The target is PTS glucose transporter subunit IIB from Mycoplasmopsis pullorum.

Target sequence: MLLKDKIKMIFLTIITFGLIWIKWTKMKNSNLENSFYVANKLPFKMEQFYAIIPKESILSISNTHIRTNITVADASKVAIEELQKLKNVTGVVVMSNKISLVLNEYAPVLAQELLKQKGENNV

Starting antibody Fv, numbered sequentially along each chain: VH: QVQLQESGPELVKPGASVKISCKASGYTFTNYYMSWVKQSNGKSLEWIGIIDPYFGDTNYNQKFKGKATLTVDQASSTAYMQLNSLTSEDSAVYYCVREFLSSKSPSYWGQGTTLTVSS VL: DIVLTQSPSSIYASLGERVTLTCKASQDIKSNVNWFQQKPGKSPKTLIYRTSNLADGVPSRFSGGGSGQDYSLTISSLEFEDIGIYYCLQYYKEPLTFGGGTRLEIK

Predicted structure:
Amino acid sequence: MLLKDKIKMIFLTIITFGLIWIKWTKMKNSNLENSFYVANKLPFKMEQFYAIIPKESILSISNTHIRTNITVADASKVAIEELQKLKNVTGVVVMSNKISLVLNEYAPVLAQELLKQKGENNV
Amino acid sequence: QVQLQESGPELVKPGASVKISCKASGYTFTNYYMSWVKQSNGKSLEWIGIIDPYFGDTNYNQKFKGKATLTVDQASSTAYMQLNSLTSEDSAVYYCVREFLSSKSPSYWGQGTTLTVSS
Amino acid sequence: DIVLTQSPSSIYASLGERVTLTCKASQDIKSNVNWFQQKPGKSPKTLIYRTSNLADGVPSRFSGGGSGQDYSLTISSLEFEDIGIYYCLQYYKEPLTFGGGTRLEIK
């Protein structure tokens, strides 16, 4: 189980002793209050993202629990291979002008960030 | 273990329609796109189209627009392809394929459905 | 449509031999190439995704490479189980297109 995001919280404590990570206790179950619904930060900078898909090219945004969908005016102008290189992007599928990024627990986070910045541009 | 189980072989007359099913198991059906592929003469592969099982939206190869219709039933984790106005040129093996475009995960293929269109 | 031309169309090779298959695209496809193996009587199986990445469970004797319009699949030492047809696929632009396949046989 490779969880790079845990390093910034407990890196020295984990190195010295095998502690059970407290967050896993919240994954017990029934609804699976997935702690990942609260992931606060993306595993890449939004600057990197917008260098691949400019803000101005984004027409709409949606997500599932594991995918972020971004509709653009012309997907053939997007460097799909650069999206595939973004950290924690485990798949990229293009359907017409809808670009689908598989980001697992980060998918709602990216969608929320994209919607937030789209609203800020309108105001 | 990911499995895609397609419906059995079909022998149909020209002008008819057929609906091929693809039941998925071993993964969350709505998390991955489903593509359909035609294999003619045991060799030639053609992409028919793709469906998002979560939202239901589709995209088709222009060659197959009007010929093929892709749908899903989320409740049964089953994808469907309907082929209309069949001719002998539609005789082929048809595969459902889970997400074969992933940069980090392999495609999974059904076992194939043989369609024979004969008078 | 982007045309993928695979060559040779057939290969007859001995066990242990190095085998290279090629896939040429009609335009730059920016490394958006997958390779599939179809063994006799079976459905296709992914070997290589995005030009050079081995899919899980694929033996290390398989490798992929190339860029631009020119891509290749190499089997470093042919084994009996490698008999079948090999396809490349481009996913750079719709419609997605396959190469015509290369049939691999043992002498």

All structures and effects on binding described here are computed rather than measured, and may be mistaken.

## Variant 1: H:L101S and L:E94V

H:L101 in CDR-H3 rests against target V93, while L:E94 in CDR-L3 only grazes V94, M95 and S96 (H: and L: mark the heavy and light chains; target residues have no prefix). With serine and valine in their places, predicted affinity falls, and the starting design remains the baseline. No reliable binding pose emerges. Lost packing on V93 may contribute, but the two replacements cannot be separated.

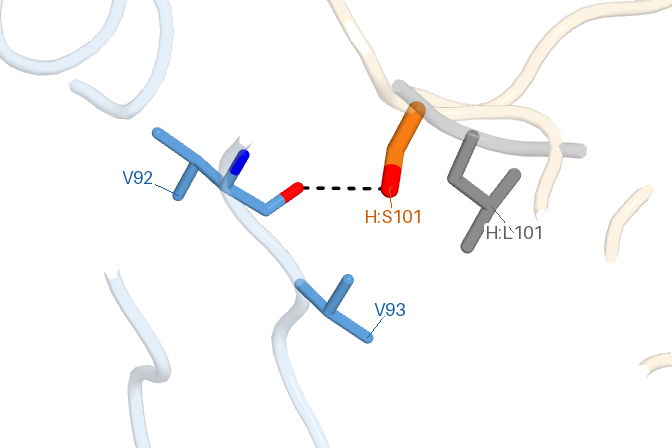
H:L101S, with the old side chain in gray, the new one in orange, and target V92 and V93 in blue. The close-ups each come from a single predicted structure, whose polar contacts are dashed; the discussion ignores those that don't recur across predictions.

## Variant 2: H:D52W and H:S103D

H:D52 in CDR-H2 forms salt bridges with R67 and K98, and H:S103 in CDR-H3 lightly brushes T90 and G91. Changing them to tryptophan and aspartate is disfavored by the calculation. The complex cannot be modelled with confidence, though trading two charge pairs for a bulky ring is a plausible cause.

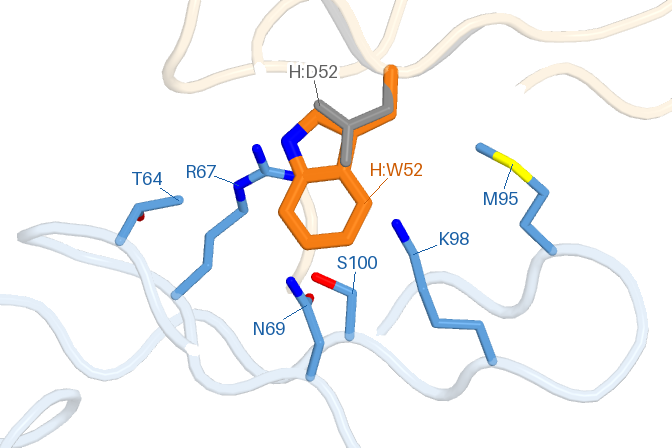
H:D52W overlaid on the baseline pose, near target R67, M95 and K98.

## Variant 3: H:D52Y

The same aspartate, partner to R67 and K98, now becomes tyrosine with no accompanying replacement. Computed binding goes down, and the pose is uncertain. Tyrosine can form hydrogen bonds, but a large neutral ring probably substitutes poorly for a compact carboxylate beside two basic residues.

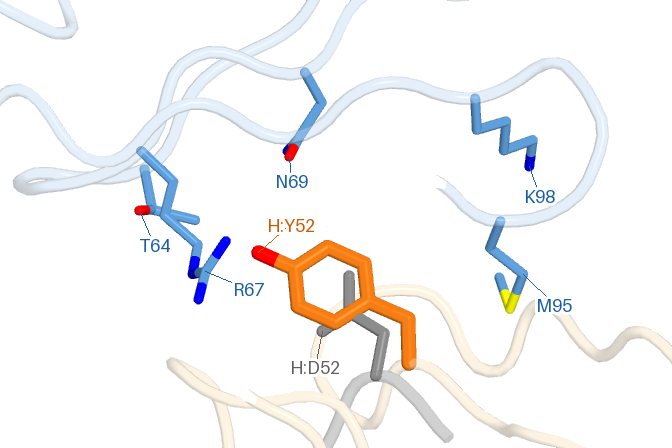
H:D52Y among target T64, R67, N69, M95 and K98.

## Variant 4: H:I50L

H:I50 in CDR-H2 packs against M95, on a target strand. Replacing it with its isomer leucine is expected to reduce affinity. There is no dependable structure to inspect, but since size and hydrophobicity hardly change, the position of the side-chain branch appears to matter.

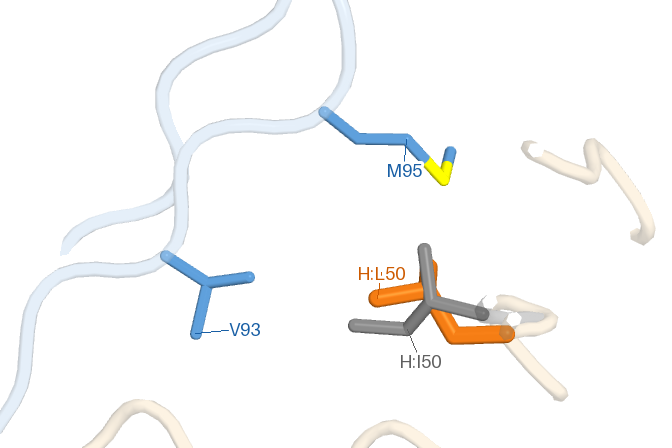
H:I50L beside target V93 and M95.

## Variant 5: H:T58D and H:S103N

Both original residues are marginal contacts: H:T58 in CDR-H2 skims M95, and H:S103 skims T90 and G91. With aspartate and asparagine here, predicted affinity rises, and this variant becomes the baseline.

H:D58 still scarcely reaches M95. H:N103, however, hydrogen-bonds to Q84, packs against Q84, T90 and G91, and pairs its backbone with that of T90. Elsewhere, H:E99 gains a salt bridge to R67 and L:E94 settles against M95, while H:D52 loses its bridge to R67 and H:Y33 its hydrogen bonds to R67 and S100. The longer polar side chain may help seat CDR-H3, although neither replacement is tested alone.

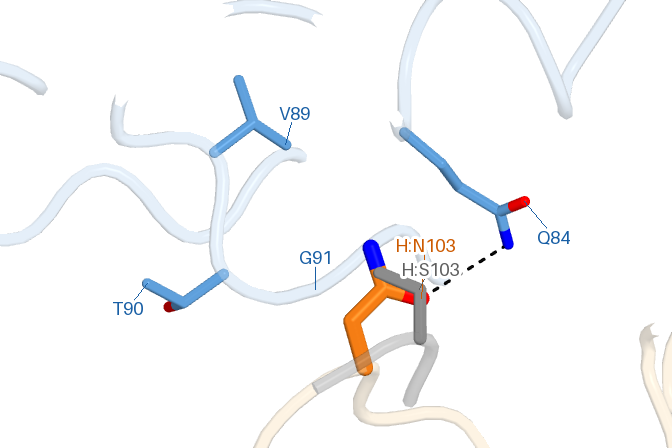
H:S103N with target Q84, V89, T90 and G91.

## Variant 6: H:D57V

Valine replaces H:D57, a CDR-H2 residue that lies against M95 and forms a salt bridge with K98. The predicted effect is strongly negative, and no convincing pose is found. Valine could in principle pack against methionine, but it cannot pair with lysine, which suggests that the charge is important.

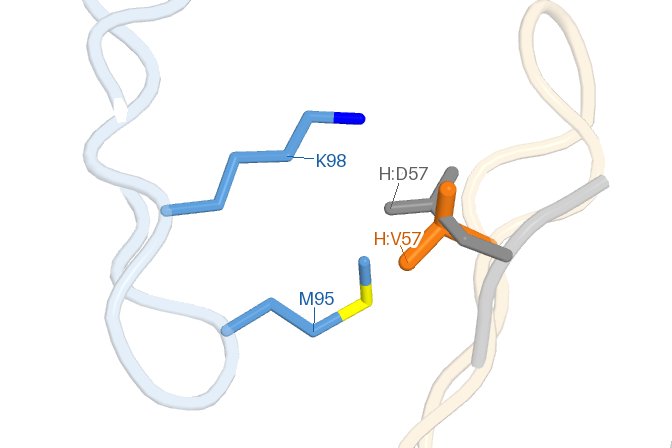
H:D57V superimposed on the baseline pose, with target M95 and K98.

## Variant 7: H:Y54Q and H:N103H

H:Y54 in CDR-H2 rests on T64, and H:N103 engages Q84, T90 and G91. Changing them to glutamine and histidine leaves computed binding about the same, so the baseline is kept.

H:Q54 retains the contact with T64. H:H103 hydrogen-bonds to the backbone of Q84 and V89 and packs against both, as well as T90 and G91, but the backbone pairing with T90 is gone. One set of polar contacts may stand in for another, or the two replacements may offset each other.

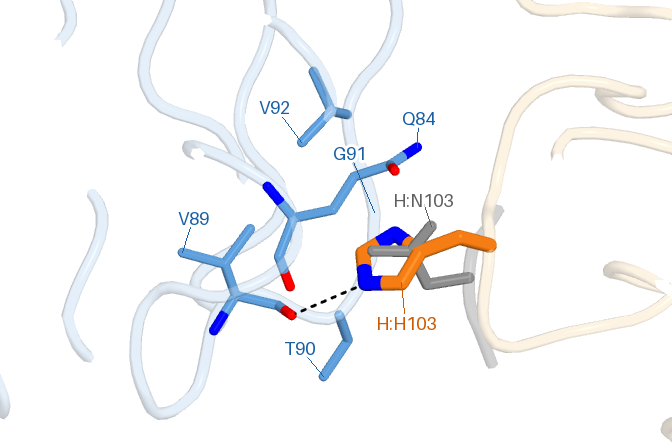
H:N103H beside target Q84 and the stretch from V89 to V92.

## Variant 8: H:E99S

In the baseline, H:E99 of CDR-H3 supplies the salt bridge to R67. When it becomes serine, predicted affinity falls sharply. The model cannot place the antibody with confidence. Serine is short and neutral, and with H:D52 no longer bridging to R67, the arginine is probably left without a countercharge.

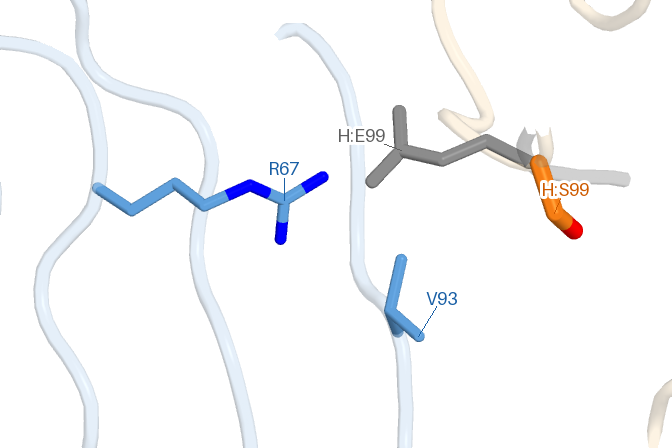
H:E99S laid onto the baseline pose, near target R67 and V93.

## Variant 9: H:D57K

This replacement reverses the charge of the aspartate that contacts M95 and pairs with K98. It is heavily disfavored by the calculation and yields no trustworthy pose. Repulsion from K98 may contribute, but because neutral valine also fares badly, loss of the carboxylate is the simpler shared explanation.

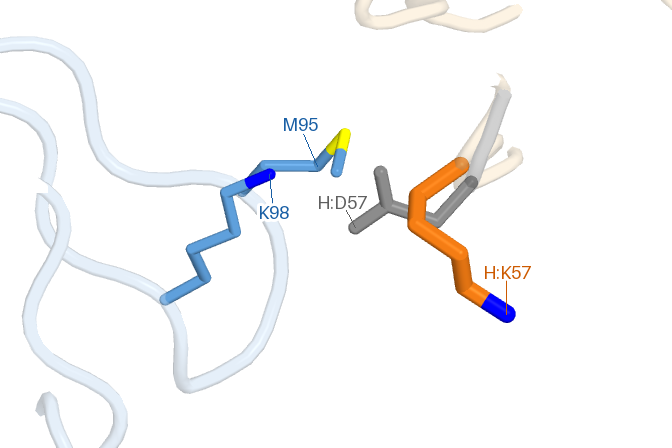
H:D57K overlaid on the baseline pose, beside target M95 and K98.

## Variant 10: H:D52E and L:N32R

H:D52, which pairs with K98, is lengthened to glutamate, and L:N32 in CDR-L1, which hydrogen-bonds to Q84, becomes arginine. Computed binding goes down steeply, with the arrangement of the complex unresolved. The extra methylene could misplace the acid, or the arginine could crowd Q84; either or both may be responsible.

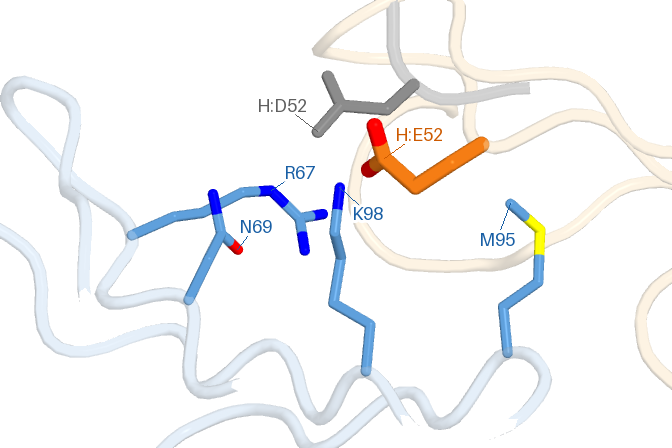
H:D52E with target R67, N69, M95 and K98.

## Variant 11: L:Y91A

L:Y91 in CDR-L3 makes only glancing contact with Q84. Trimming it to alanine is expected to enhance affinity, and the replacement joins the baseline. L:A91 has no persistent contact with the target, so the contacts do not explain the gain. Removing the ring might give neighboring loops room to settle.

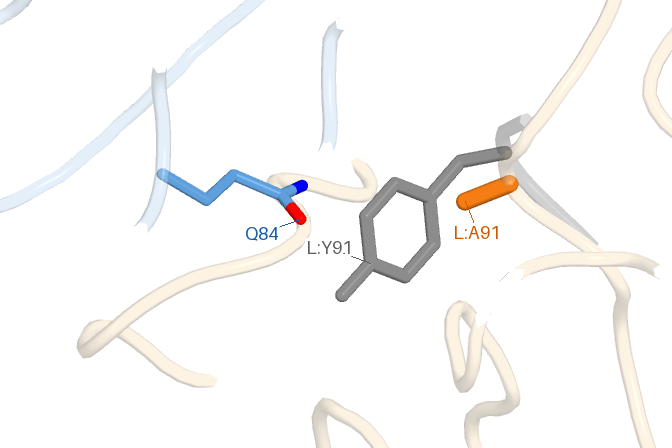
L:Y91A and target Q84.

## Variant 12: H:L101Q

Glutamine takes the place of the CDR-H3 leucine that packs against V93. The predicted effect is positive, and this variant is carried forward as the baseline.

H:Q101 keeps the packing on V93 and adds a backbone-to-backbone hydrogen bond with V92. H:Y33 regains its hydrogen bond to S100, and L:Y92 forms one with E81. Glutamine is probably long enough to cover V93, as the serine of variant 1 may not be, while letting the loop align with the target strand.

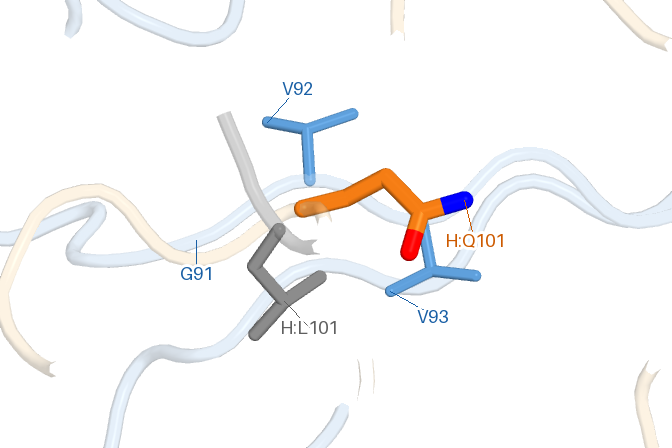
H:L101Q alongside target G91, V92 and V93.

## Variant 13: H:I50K

The isoleucine lying against M95 is exchanged for lysine. Predicted affinity falls markedly, and no well-defined complex results. A flexible, charged side chain is presumably ill suited to a close nonpolar contact where even leucine is disfavored.

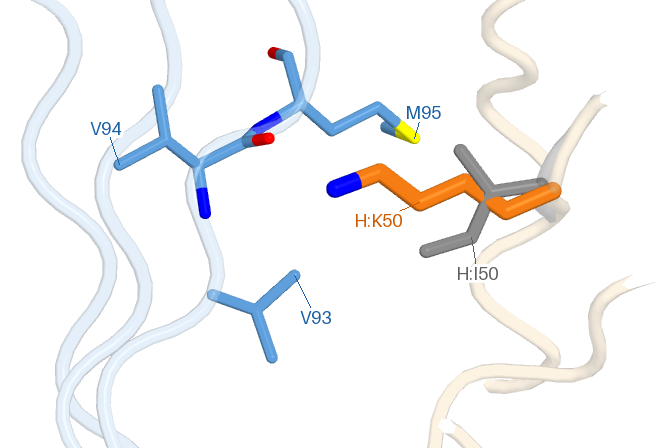
H:I50K placed on the baseline pose, with target V93, V94 and M95.

## Variant 14: L:N32S

L:N32 hydrogen-bonds to Q84 on a target helix. Shortening it to serine is expected to reduce affinity. L:S32 makes no lasting contact with the target, and L:Y92 loses both its packing on I80 and its hydrogen bond to E81. Asparagine seems to have the reach needed to hold the light chain against this helix.

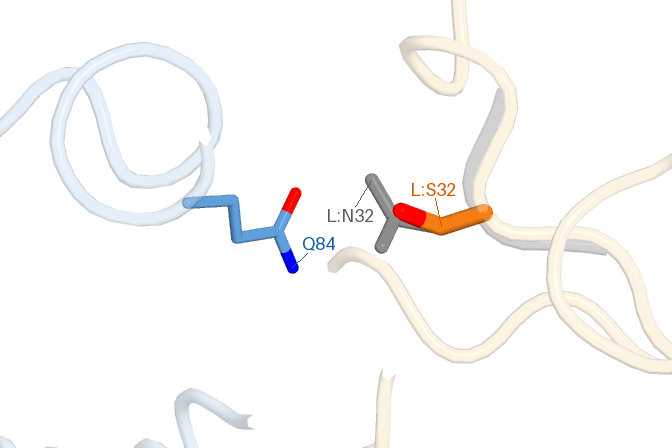
L:N32S and target Q84.

## Variant 15: L:E94T

In the current baseline, L:E94 packs against M95 and hydrogen-bonds to the backbone of S96. Threonine here is strongly disfavored by the calculation. It makes neither contact and merely grazes V94, while L:Y92 loses its packing on I80. A short, branched side chain apparently cannot span the gap, which may also apply to the valine of variant 1.

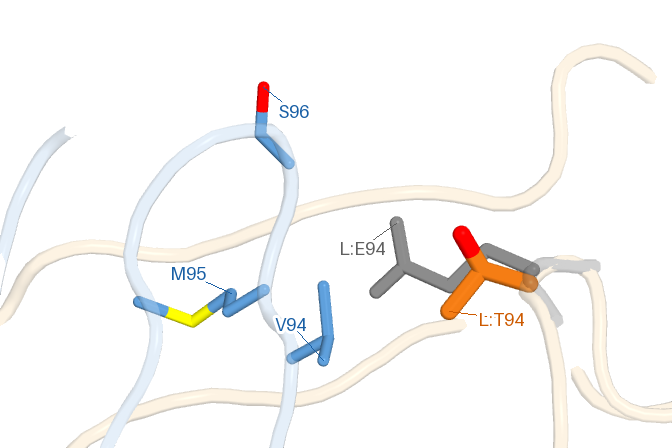
L:E94T near target V94, M95 and S96.

## Variant 16: H:I50K and H:F100M

Lysine again replaces the isoleucine on M95, this time with methionine at H:F100, a CDR-H3 position with no consistent target contact. Computed binding goes far down, and the pose is undetermined. H:I50K alone has a similarly large effect, so little can be inferred about the methionine.

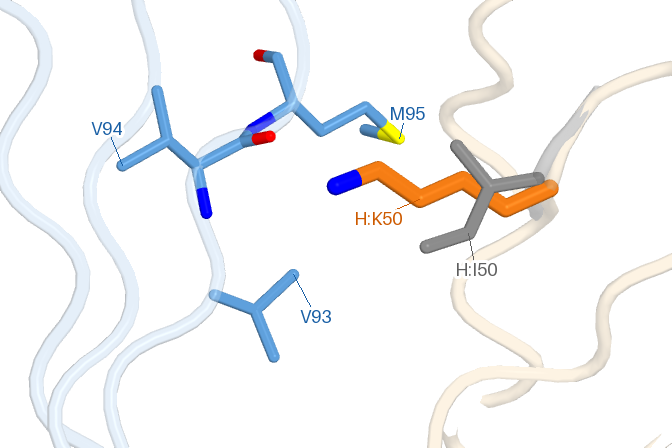
H:I50K superimposed on the baseline pose, beside target V93, V94 and M95.

## Variant 17: H:I50V

Valine keeps the branching of the isoleucine that contacts M95 but is one carbon smaller. The predicted effect is large and negative, leaving the baseline unchanged.

H:V50 still packs against M95. The losses appear elsewhere: H:Y33 gives up its packing on R67 and its hydrogen bond to S100, and L:Y92 its hydrogen bond to E81. Together with the leucine and lysine results, this suggests that the exact shape of isoleucine supports the surrounding binding surface.

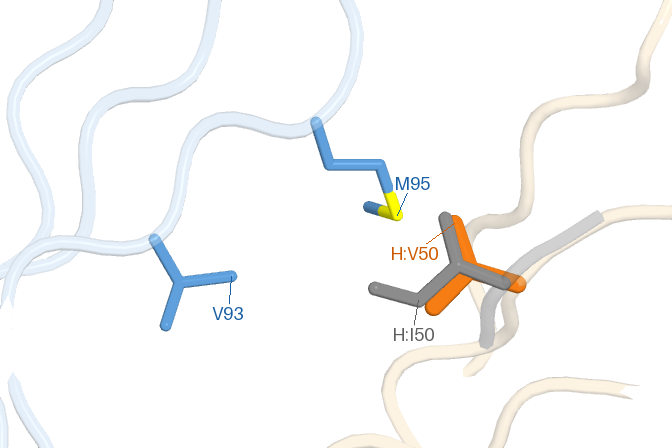
H:I50V with target V93 and M95.

## The resulting design

The best design carries H:T58D, H:L101Q, H:S103N and L:Y91A. Its predicted binding is far better than that of the starting antibody, and its interface is modelled with confidence.

Final sequence: VH: QVQLQESGPELVKPGASVKISCKASGYTFTNYYMSWVKQSNGKSLEWIGIIDPYFGDDNYNQKFKGKATLTVDQASSTAYMQLNSLTSEDSAVYYCVREFQSNKSPSYWGQGTTLTVSS VL: DIVLTQSPSSIYASLGERVTLTCKASQDIKSNVNWFQQKPGKSPKTLIYRTSNLADGVPSRFSGGGSGQDYSLTISSLEFEDIGIYYCLQAYKEPLTFGGGTRLEIK

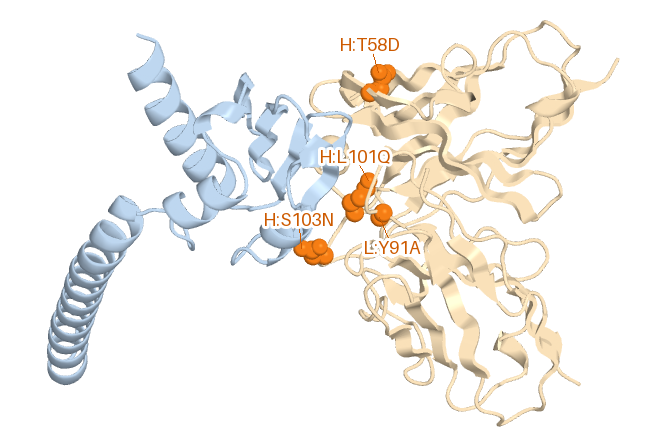
The whole final complex, with the target in pale blue, the antibody in pale orange, and side chains that differ from the start as orange spheres.

## What the target asks of a binder

The predictions favor acidic partners for the target's basic residues: aspartates at H:52 and H:57 for K98, and glutamate at H:99 for R67. On the nonpolar patch of V93 and M95, the modelled packing includes the ring of H:Y33, with isoleucine specifically preferred at H:50. A long glutamate at L:94 is favored for lying along M95 and reaching the S96 backbone.

From T90 to V93, the favored CDR-H3 combines packing with backbone hydrogen bonds, using glutamine at H:101 and asparagine, or possibly histidine, at H:103. At the helix, L:N32 and L:R50 hydrogen-bond to Q84 while L:K30 and L:Y92 engage E81, and alanine is preferred to tyrosine at L:91.

The calculations argue against neutralizing or reversing the interface acids, placing aromatic bulk at H:52, shortening L:N32 or L:E94, and even seemingly conservative replacements of H:I50.